# Designing a minibinder against a Staphylococcus DUF3168 domain-containing protein

Our target is a DUF3168 domain-containing protein from Staphylococcus: MSRHPLVRMYQLINSNDELVQLIKSKQKTKTDELPIFTFKIPETYQKTEYAPFIRLTVINLGNAVYRDNDSDHYLFSFAVETFAKSISEAYEISQKIISIFKTIDSKCFAQDLSEDEEFSLYNNMLSFRVLLNGKEQ

We start from this 65-residue minibinder: SPAVESLEEYILEQIARLSPSAQERFRERLEAIAERAKQGGSPLEILDMLVDLLMEVQQAEAAQQ

Structure prediction before any mutation:
Amino acid sequence: MSRHPLVRMYQLINSNDELVQLIKSKQKTKTDELPIFTFKIPETYQKTEYAPFIRLTVINLGNAVYRDNDSDHYLFSFAVETFAKSISEAYEISQKIISIFKTIDSKCFAQDLSEDEEFSLYNNMLSFRVLLNGKEQ
Amino acid sequence: SPAVESLEEYILEQIARLSPSAQERFRERLEAIAERAKQGGSPLEILDMLVDLLMEVQQAEAAQQ
Repeated sequence: MSRHPLVRMYQLINSNDELVQLIKSKQKTKTDELPIFTFKIPETYQKTEYAPFIRLTVINLGNAVYRDNDSDHYLFSFAVETFAKSISEAYEISQKIISIFKTIDSKCFAQDLSEDEEFSLYNNMLSFRVLLNGKEQ
Repeated sequence: SPAVESLEEYILEQIARLSPSAQERFRERLEAIAERAKQGGSPLEILDMLVDLLMEVQQAEAAQQ
């Protein structure tokens, strides 16, 4: 393996032109780099004024699920959380993310919406699962 | 990079759960990765190194049990 699966998923969303433009169209203050975080959201970003932003996390990277002649295959599960000012904004961005991962046969198997009333943010958590070959980049 | 910075912060939190000697060793490795980022390492390269470090930190924590 040349890169960790989570980093490969990050690359897919960070480099997708349609998602990039969608997020920028919703930003109050435009940024050069998209607010895509891994594991931890900086304390300073937990505010409506910085929405929308994304957190990427690992749910599970399992042992080999099966083998064929040349390689192991394993199941990788990860979460993509969209933090947004409104439910419709969270949903719109989430649908683009779902479409991106469909291109690598990564199925969204759960969608969990929550609200953080303290910071007036909606969080739509998408859970994805993808079957990976140990040789893929 | 927002993704790099957030992962560095998370790793520091995870390191803090280890013994003092382990904390020192892992902090040194984290600093080396941060230096590579300053020397022009790509965000993807840096993220990959950070994820590897995180896995080692988590393994060290499990071993303390």

Every structure and outcome here is a computed prediction, and no binding has been measured.

## Q59R

Our first variant, Q59R, is predicted to be neutral. Position 59 lies in the binder's third helix, where neither glutamine nor arginine makes steady contact with the target. The added charge has no apparent partner, and we keep the starting design.

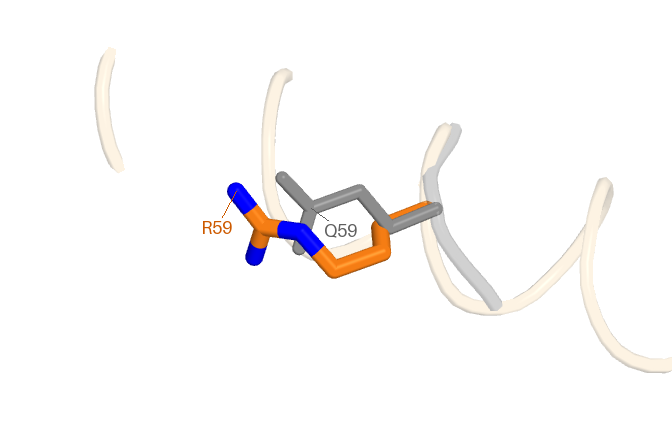
Q59R, with no target residue near enough to draw; in the close-ups, old side chains are gray, new ones orange and target residues blue. In every panel, a dashed line is a polar contact in that particular model; the discussion ignores those that don't recur across predictions.

## E9Y/L44W/V51N/L54Y

E9Y/L44W/V51N/L54Y ranks far lower than the starting design. The binder's Glu9, in the first helix, normally lies against the target's Lys40. In the third helix, Leu44 meets the target's Arg3, Val7, Tyr10 and Gln11, while Val51 and Leu54 touch its His4 and Phe39, respectively. The variant cannot be placed reliably on the target. Three larger aromatic side chains may crowd the interface, but we cannot single out any edit.

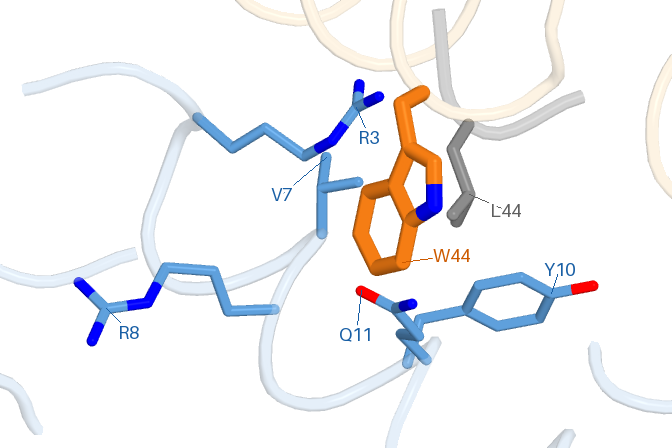
L44W, laid onto the earlier design's pose, with the target's Arg3, Val7, Arg8, Tyr10 and Gln11.

## L47Y

L47Y alone is predicted to be strongly deleterious. Leu47, in the binder's third helix, nestles against Val7 and Tyr10 on a target helix, and with tyrosine there we get no trustworthy model of the complex. This spot probably suits a compact, nonpolar side chain and lacks room for a ring and its hydroxyl.

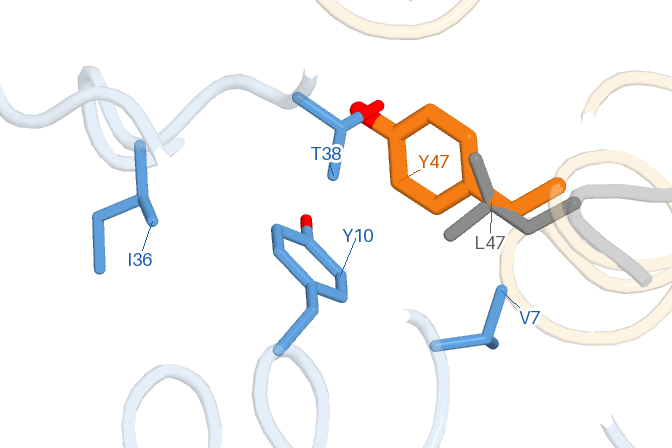
L47Y with the target's Val7, Tyr10, Ile36 and Thr38.

## P2V

With P2V, the design ranks lower. Proline, at the start of the binder's first helix, touches the target's Glu33 and Phe37. Valine keeps these contacts and adds a backbone hydrogen bond to Glu33.

Nearby, though, the binder's Ala3 loses its backbone hydrogen bonds to the target's Ile36 and Thr38. The binder's Ser6 trades the target's Phe37 for Lys40 and Pro42, and its Glu9 gains a salt bridge to that lysine. The new contacts apparently do not repay a looser hold on the target's strand, so Pro2 stays.

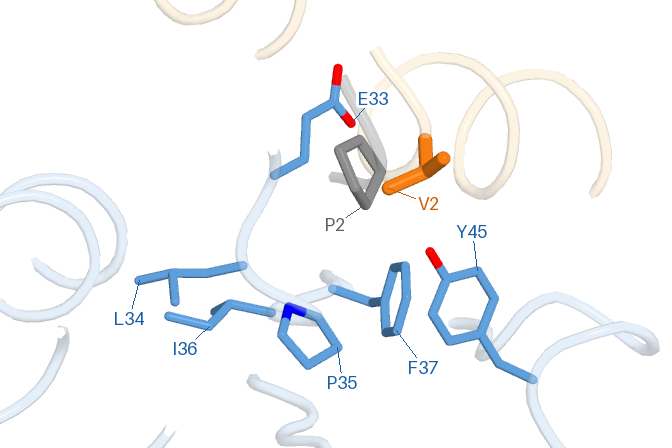
P2V with the target's Glu33, Leu34, Pro35, Ile36, Phe37 and Tyr45.

## P2F/E45D

P2F/E45D ranks higher and becomes the best design so far. Like valine, Phe2 makes a backbone hydrogen bond to the target's Glu33, but its ring reaches much further, adding the target's Thr31, Leu34, Pro35 and Tyr45 to the contacts with Glu33 and Phe37. In the binder's third helix, Glu45 only grazes the target's Arg3, whereas Asp45 forms a salt bridge with it.

Covering a largely nonpolar patch and pairing opposite charges could both help, and we cannot divide the credit. We carry both edits forward.

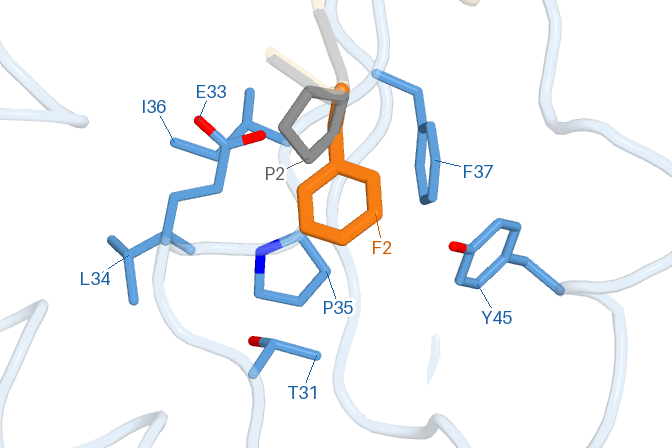
P2F with the target's Thr31, Glu33, Leu34, Pro35, Ile36, Phe37 and Tyr45.

## F2I/L7N/E9D/L47P

F2I/L7N/E9D/L47P falls far below the best design so far, and its position on the target is uncertain. The binder gives up the ring at position 2, swaps the leucine facing the target's Phe39 for a polar residue, and shortens the acid beside the target's Lys40. Proline also replaces the leucine against the target's Val7 and Tyr10, and may disrupt the binder's third helix. Any of these could contribute.

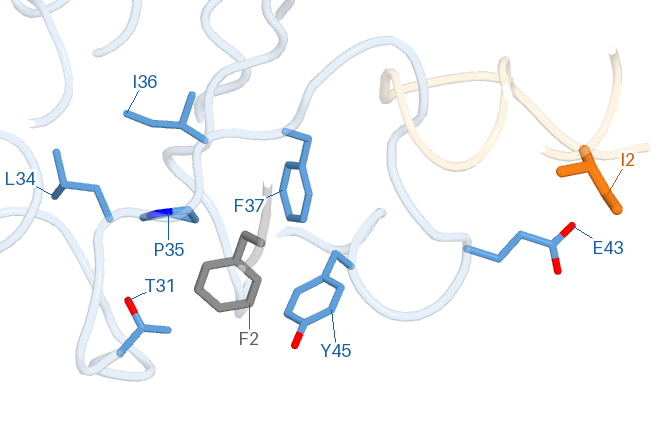
F2I, laid onto the earlier design's pose, with the target's Thr31, Leu34, Pro35, Ile36, Phe37, Glu43 and Tyr45.

## S6D/L7E

S6D/L7E is predicted to be highly deleterious. In the binder's first helix, Ser6 sits against the target's Phe37 and hydrogen-bonds to the backbone of Thr38, while Leu7 touches the target's Phe39. With two acids here, no dependable binding arrangement emerges. A likely reason is the cost of taking charges out of water and pressing them against aromatic rings.

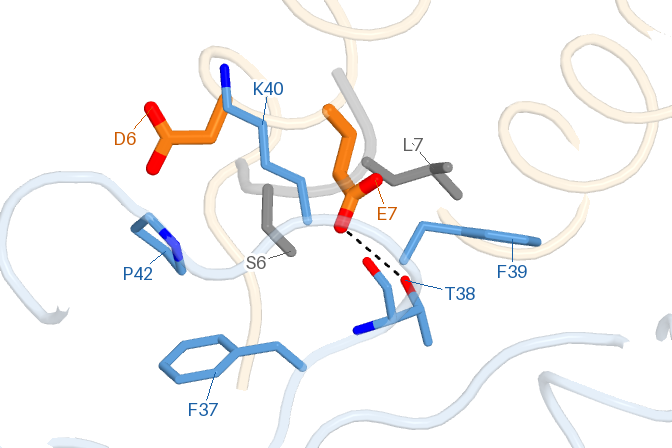
S6D/L7E with the target's Phe37, Thr38, Phe39, Lys40 and Pro42.

## E9R/L54F

The variant E9R/L54F ranks lower than the best design so far. Glu9 rests against the target's Lys40, but Arg9, which shares that lysine's charge, merely brushes the target's Pro42. Phe54 meets the target's Phe39, as leucine does.

The binder's third helix gains contacts, with Val51 reaching the target's Val7 and Phe39, and Met55 also reaching Phe39. In its first helix, however, Ala3 and Ser6 lose their hydrogen bonds to the target's Thr38, and Glu13 stops resting against the target's Lys40. These losses seem to outweigh the gains, whichever edit causes them.

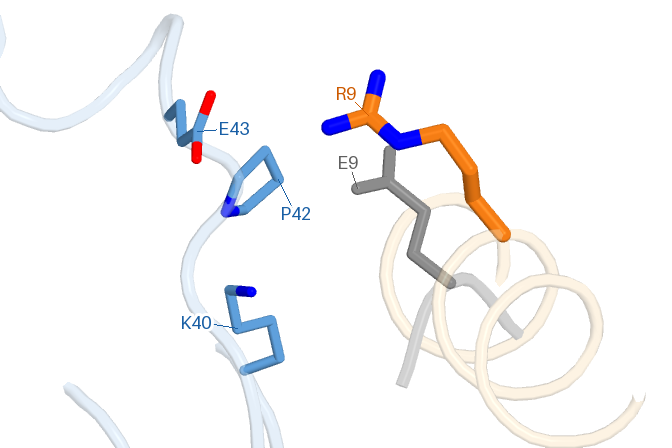
E9R with the target's Lys40, Pro42 and Glu43.

## S1N

S1N leaves the ranking about where it is. Serine, at the binder's tip, hardly reaches the target's Tyr10 and Glu33. Asparagine hydrogen-bonds to that tyrosine and makes a backbone hydrogen bond to the glutamate. Such bonds at a chain end may do little more than replace bonds to water. We keep Ser1.

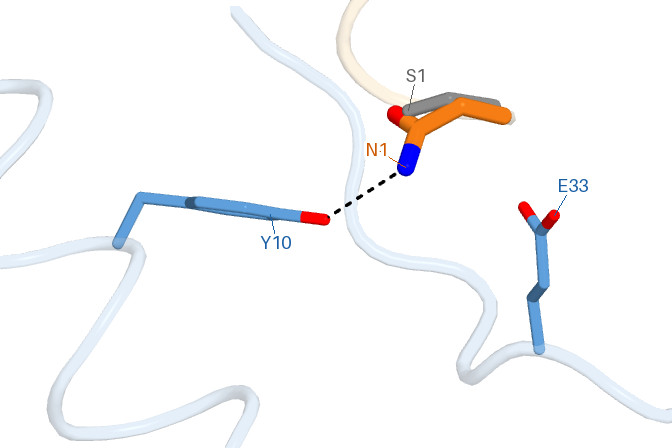
S1N with the target's Tyr10 and Glu33.

## D52E

D52E is predicted to be neutral as well. The edit lengthens an acid in the binder's third helix, but neither form has a lasting contact with the target, so Asp52 stays.

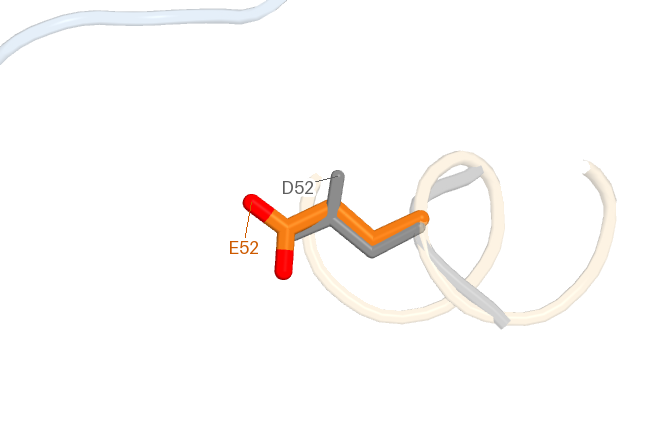
D52E, with no target residue near enough to draw.

## Y10N

Y10N ranks far lower. The binder's own Tyr10, in its first helix, lies against Phe39 and Lys40 in a target loop. Asparagine loses that lysine and only skims the phenylalanine, while the binder's Glu9 shifts from the target's Lys40 to Pro42. A short, polar side chain seems unable to cover the surface that the ring covers.

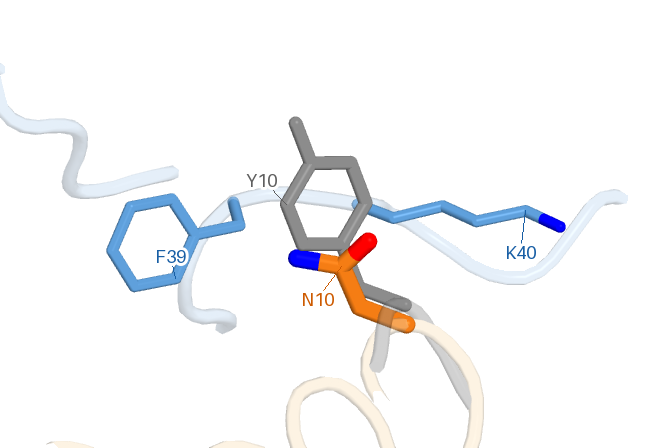
Y10N with the target's Phe39 and Lys40.

## L7V/E13R

For L7V/E13R, the predicted effect is again strongly deleterious. Val7, though smaller than leucine, still touches the target's Phe39. Further along the binder's first helix, Glu13 has a salt bridge to the target's Lys40, and Arg13 instead sets a positive charge against that lysine.

Elsewhere, the binder's Glu9 picks up the target's Pro42, but its Leu44 loses the target's Val7 and its Asp48 loses a salt bridge to the target's Arg3. Repulsion is a plausible cause of the drop, although the smaller residue at position 7 may share the blame.

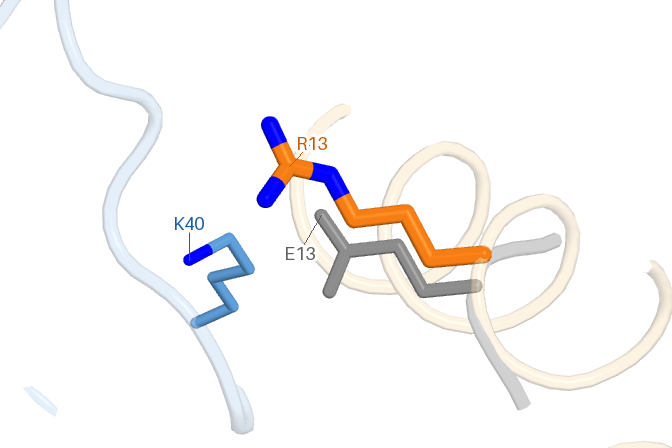
E13R with the target's Lys40.

## Y10R

Y10R ranks lower, though the drop is smaller than with asparagine. Arginine reaches the target's Phe39 and Lys40 just as tyrosine does, so the contacts alone do not explain the result. Its long side chain may partly stand in for the ring, while bringing an unwelcome positive charge near the lysine. The binder keeps Tyr10.

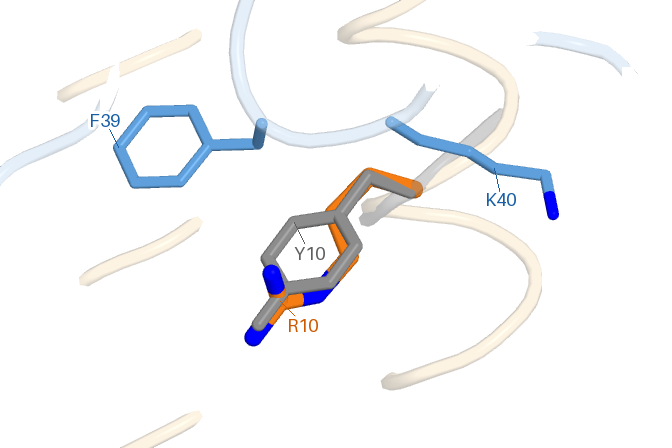
Y10R with the target's Phe39 and Lys40.

## S1H/L7I/L47F/V51Y

S1H/L7I/L47F/V51Y lands far down the ranking, with no convincing placement on the target. His1 changes the binder's loosely engaged tip, and Ile7 reshapes the side chain facing the target's Phe39. Phe47 and Tyr51 introduce rings where smaller residues meet the target's Val7, Tyr10 and His4. Crowding at position 47 would agree with L47Y, but this variant does not isolate it.

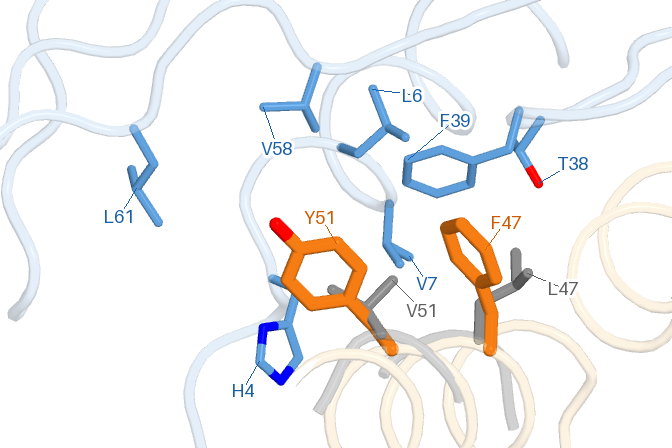
L47F/V51Y with the target's His4, Leu6, Val7, Thr38, Phe39, Val58 and Leu61.

## V51M

V51M is predicted to be beneficial, and it gives us a new best design so far. Valine, in the binder's third helix, reaches only the target's His4. Methionine keeps that contact and extends to the target's Leu6 and Phe39, while the binder's Ser6 gains a further hydrogen bond to the target's Thr38.

Here a single edit earns the credit. A long, flexible, nonpolar side chain probably fills space that valine leaves open. Asparagine and tyrosine lack that combination, though we have seen them only alongside other edits.

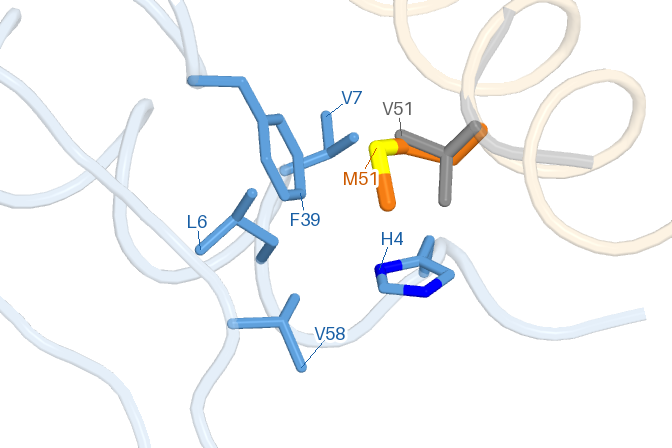
V51M with the target's His4, Leu6, Val7, Phe39 and Val58.

## M55E

M55E ranks about level with the best design so far. One helical turn beyond position 51, the binder's Met55 makes only glancing contact with the target's His4, and glutamate hydrogen-bonds to it. That bond may just offset the water the acid gives up. We do not adopt this variant.

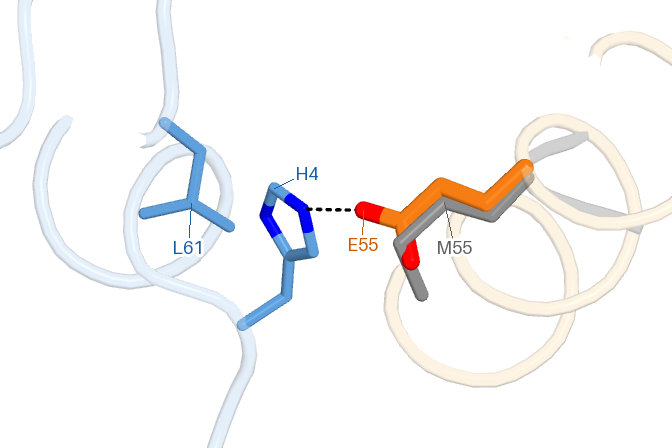
M55E with the target's His4 and Leu61.

## L12E/E13D/M55E/Q58V

L12E/E13D/M55E/Q58V ranks higher, and we take all four edits forward. In the binder's first helix, position 12 has no steady target contact before or after, and the shorter Asp13 keeps the salt bridge to the target's Lys40 while lying less closely against it. In the third helix, Glu55 again hydrogen-bonds to the target's His4. Val58 meets the target's Leu61, which glutamine does not engage, and the binder's Leu54 now touches Leu61 too.

Since M55E alone is neutral, the new nonpolar contacts are an appealing explanation. Still, the other three edits remain untested on their own.

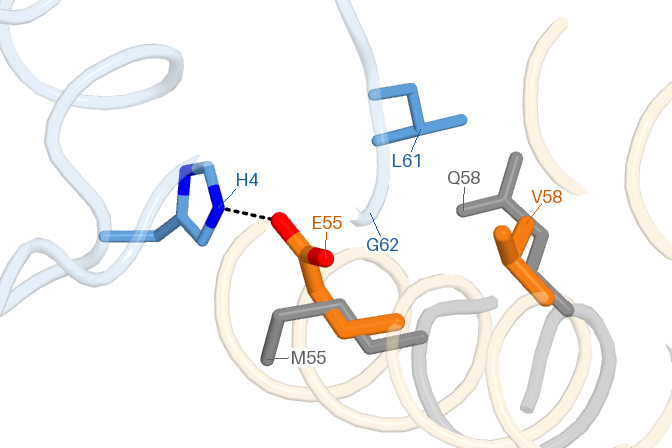
M55E/Q58V with the target's His4, Leu61 and Gly62.

## What this target wants from a binder

The best design overall carries P2F/L12E/E13D/E45D/V51M/M55E/Q58V. It ranks far higher than the starting design, and its interface is predicted with confidence.

Its sequence is: SFAVESLEEYIEDQIARLSPSAQERFRERLEAIAERAKQGGSPLDILDMLMDLLEEVVQAEAAQQ

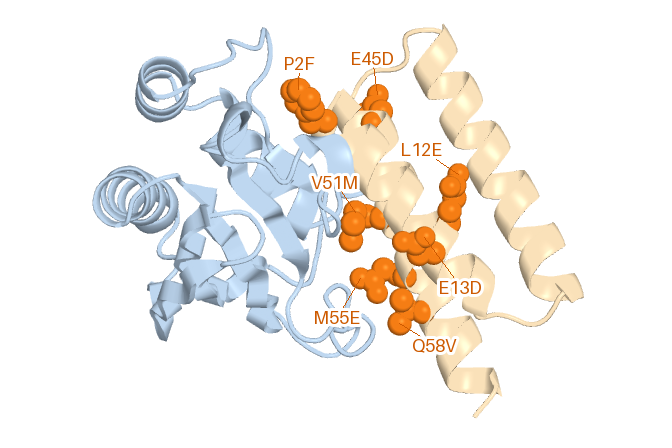
The final complex, with the target pale blue, the binder pale orange and side chains that differ from the start shown as orange spheres.

Along the binder's first helix, the predictions favor a broad aromatic ring at position 2, against the target's patch around Pro35, Phe37 and Tyr45. The small Ala3 and Ser6 supply hydrogen bonds to the target's strand at Ile36 and Thr38. The binder's Leu7 and Tyr10 cover the target's Phe39, with tyrosine preferred to both arginine and asparagine. Acids at positions 9 and 13 pair with the target's Lys40.

Along the third helix, the favored design keeps leucines at 44 and 47 against the target's Val7 and Tyr10, and acids at 45 and 48 near its Arg3. A flexible methionine at 51 spans the target's His4, Leu6 and Phe39, and nonpolar residues at 54 and 58 reach its Leu61. The edits tested alone at binder positions 1, 52, 55 and 59 make little difference, even when they add hydrogen bonds.

The predictions argue against valine at binder position 2, a short polar residue at 10 and an aromatic ring at 47. Mostly from combined edits, they also discourage acids at 6 and 7 and positive charges near the target's Lys40. Overall, they favor filling nonpolar space with side chains that fit, while preserving the hydrogen bonds to the target's strand.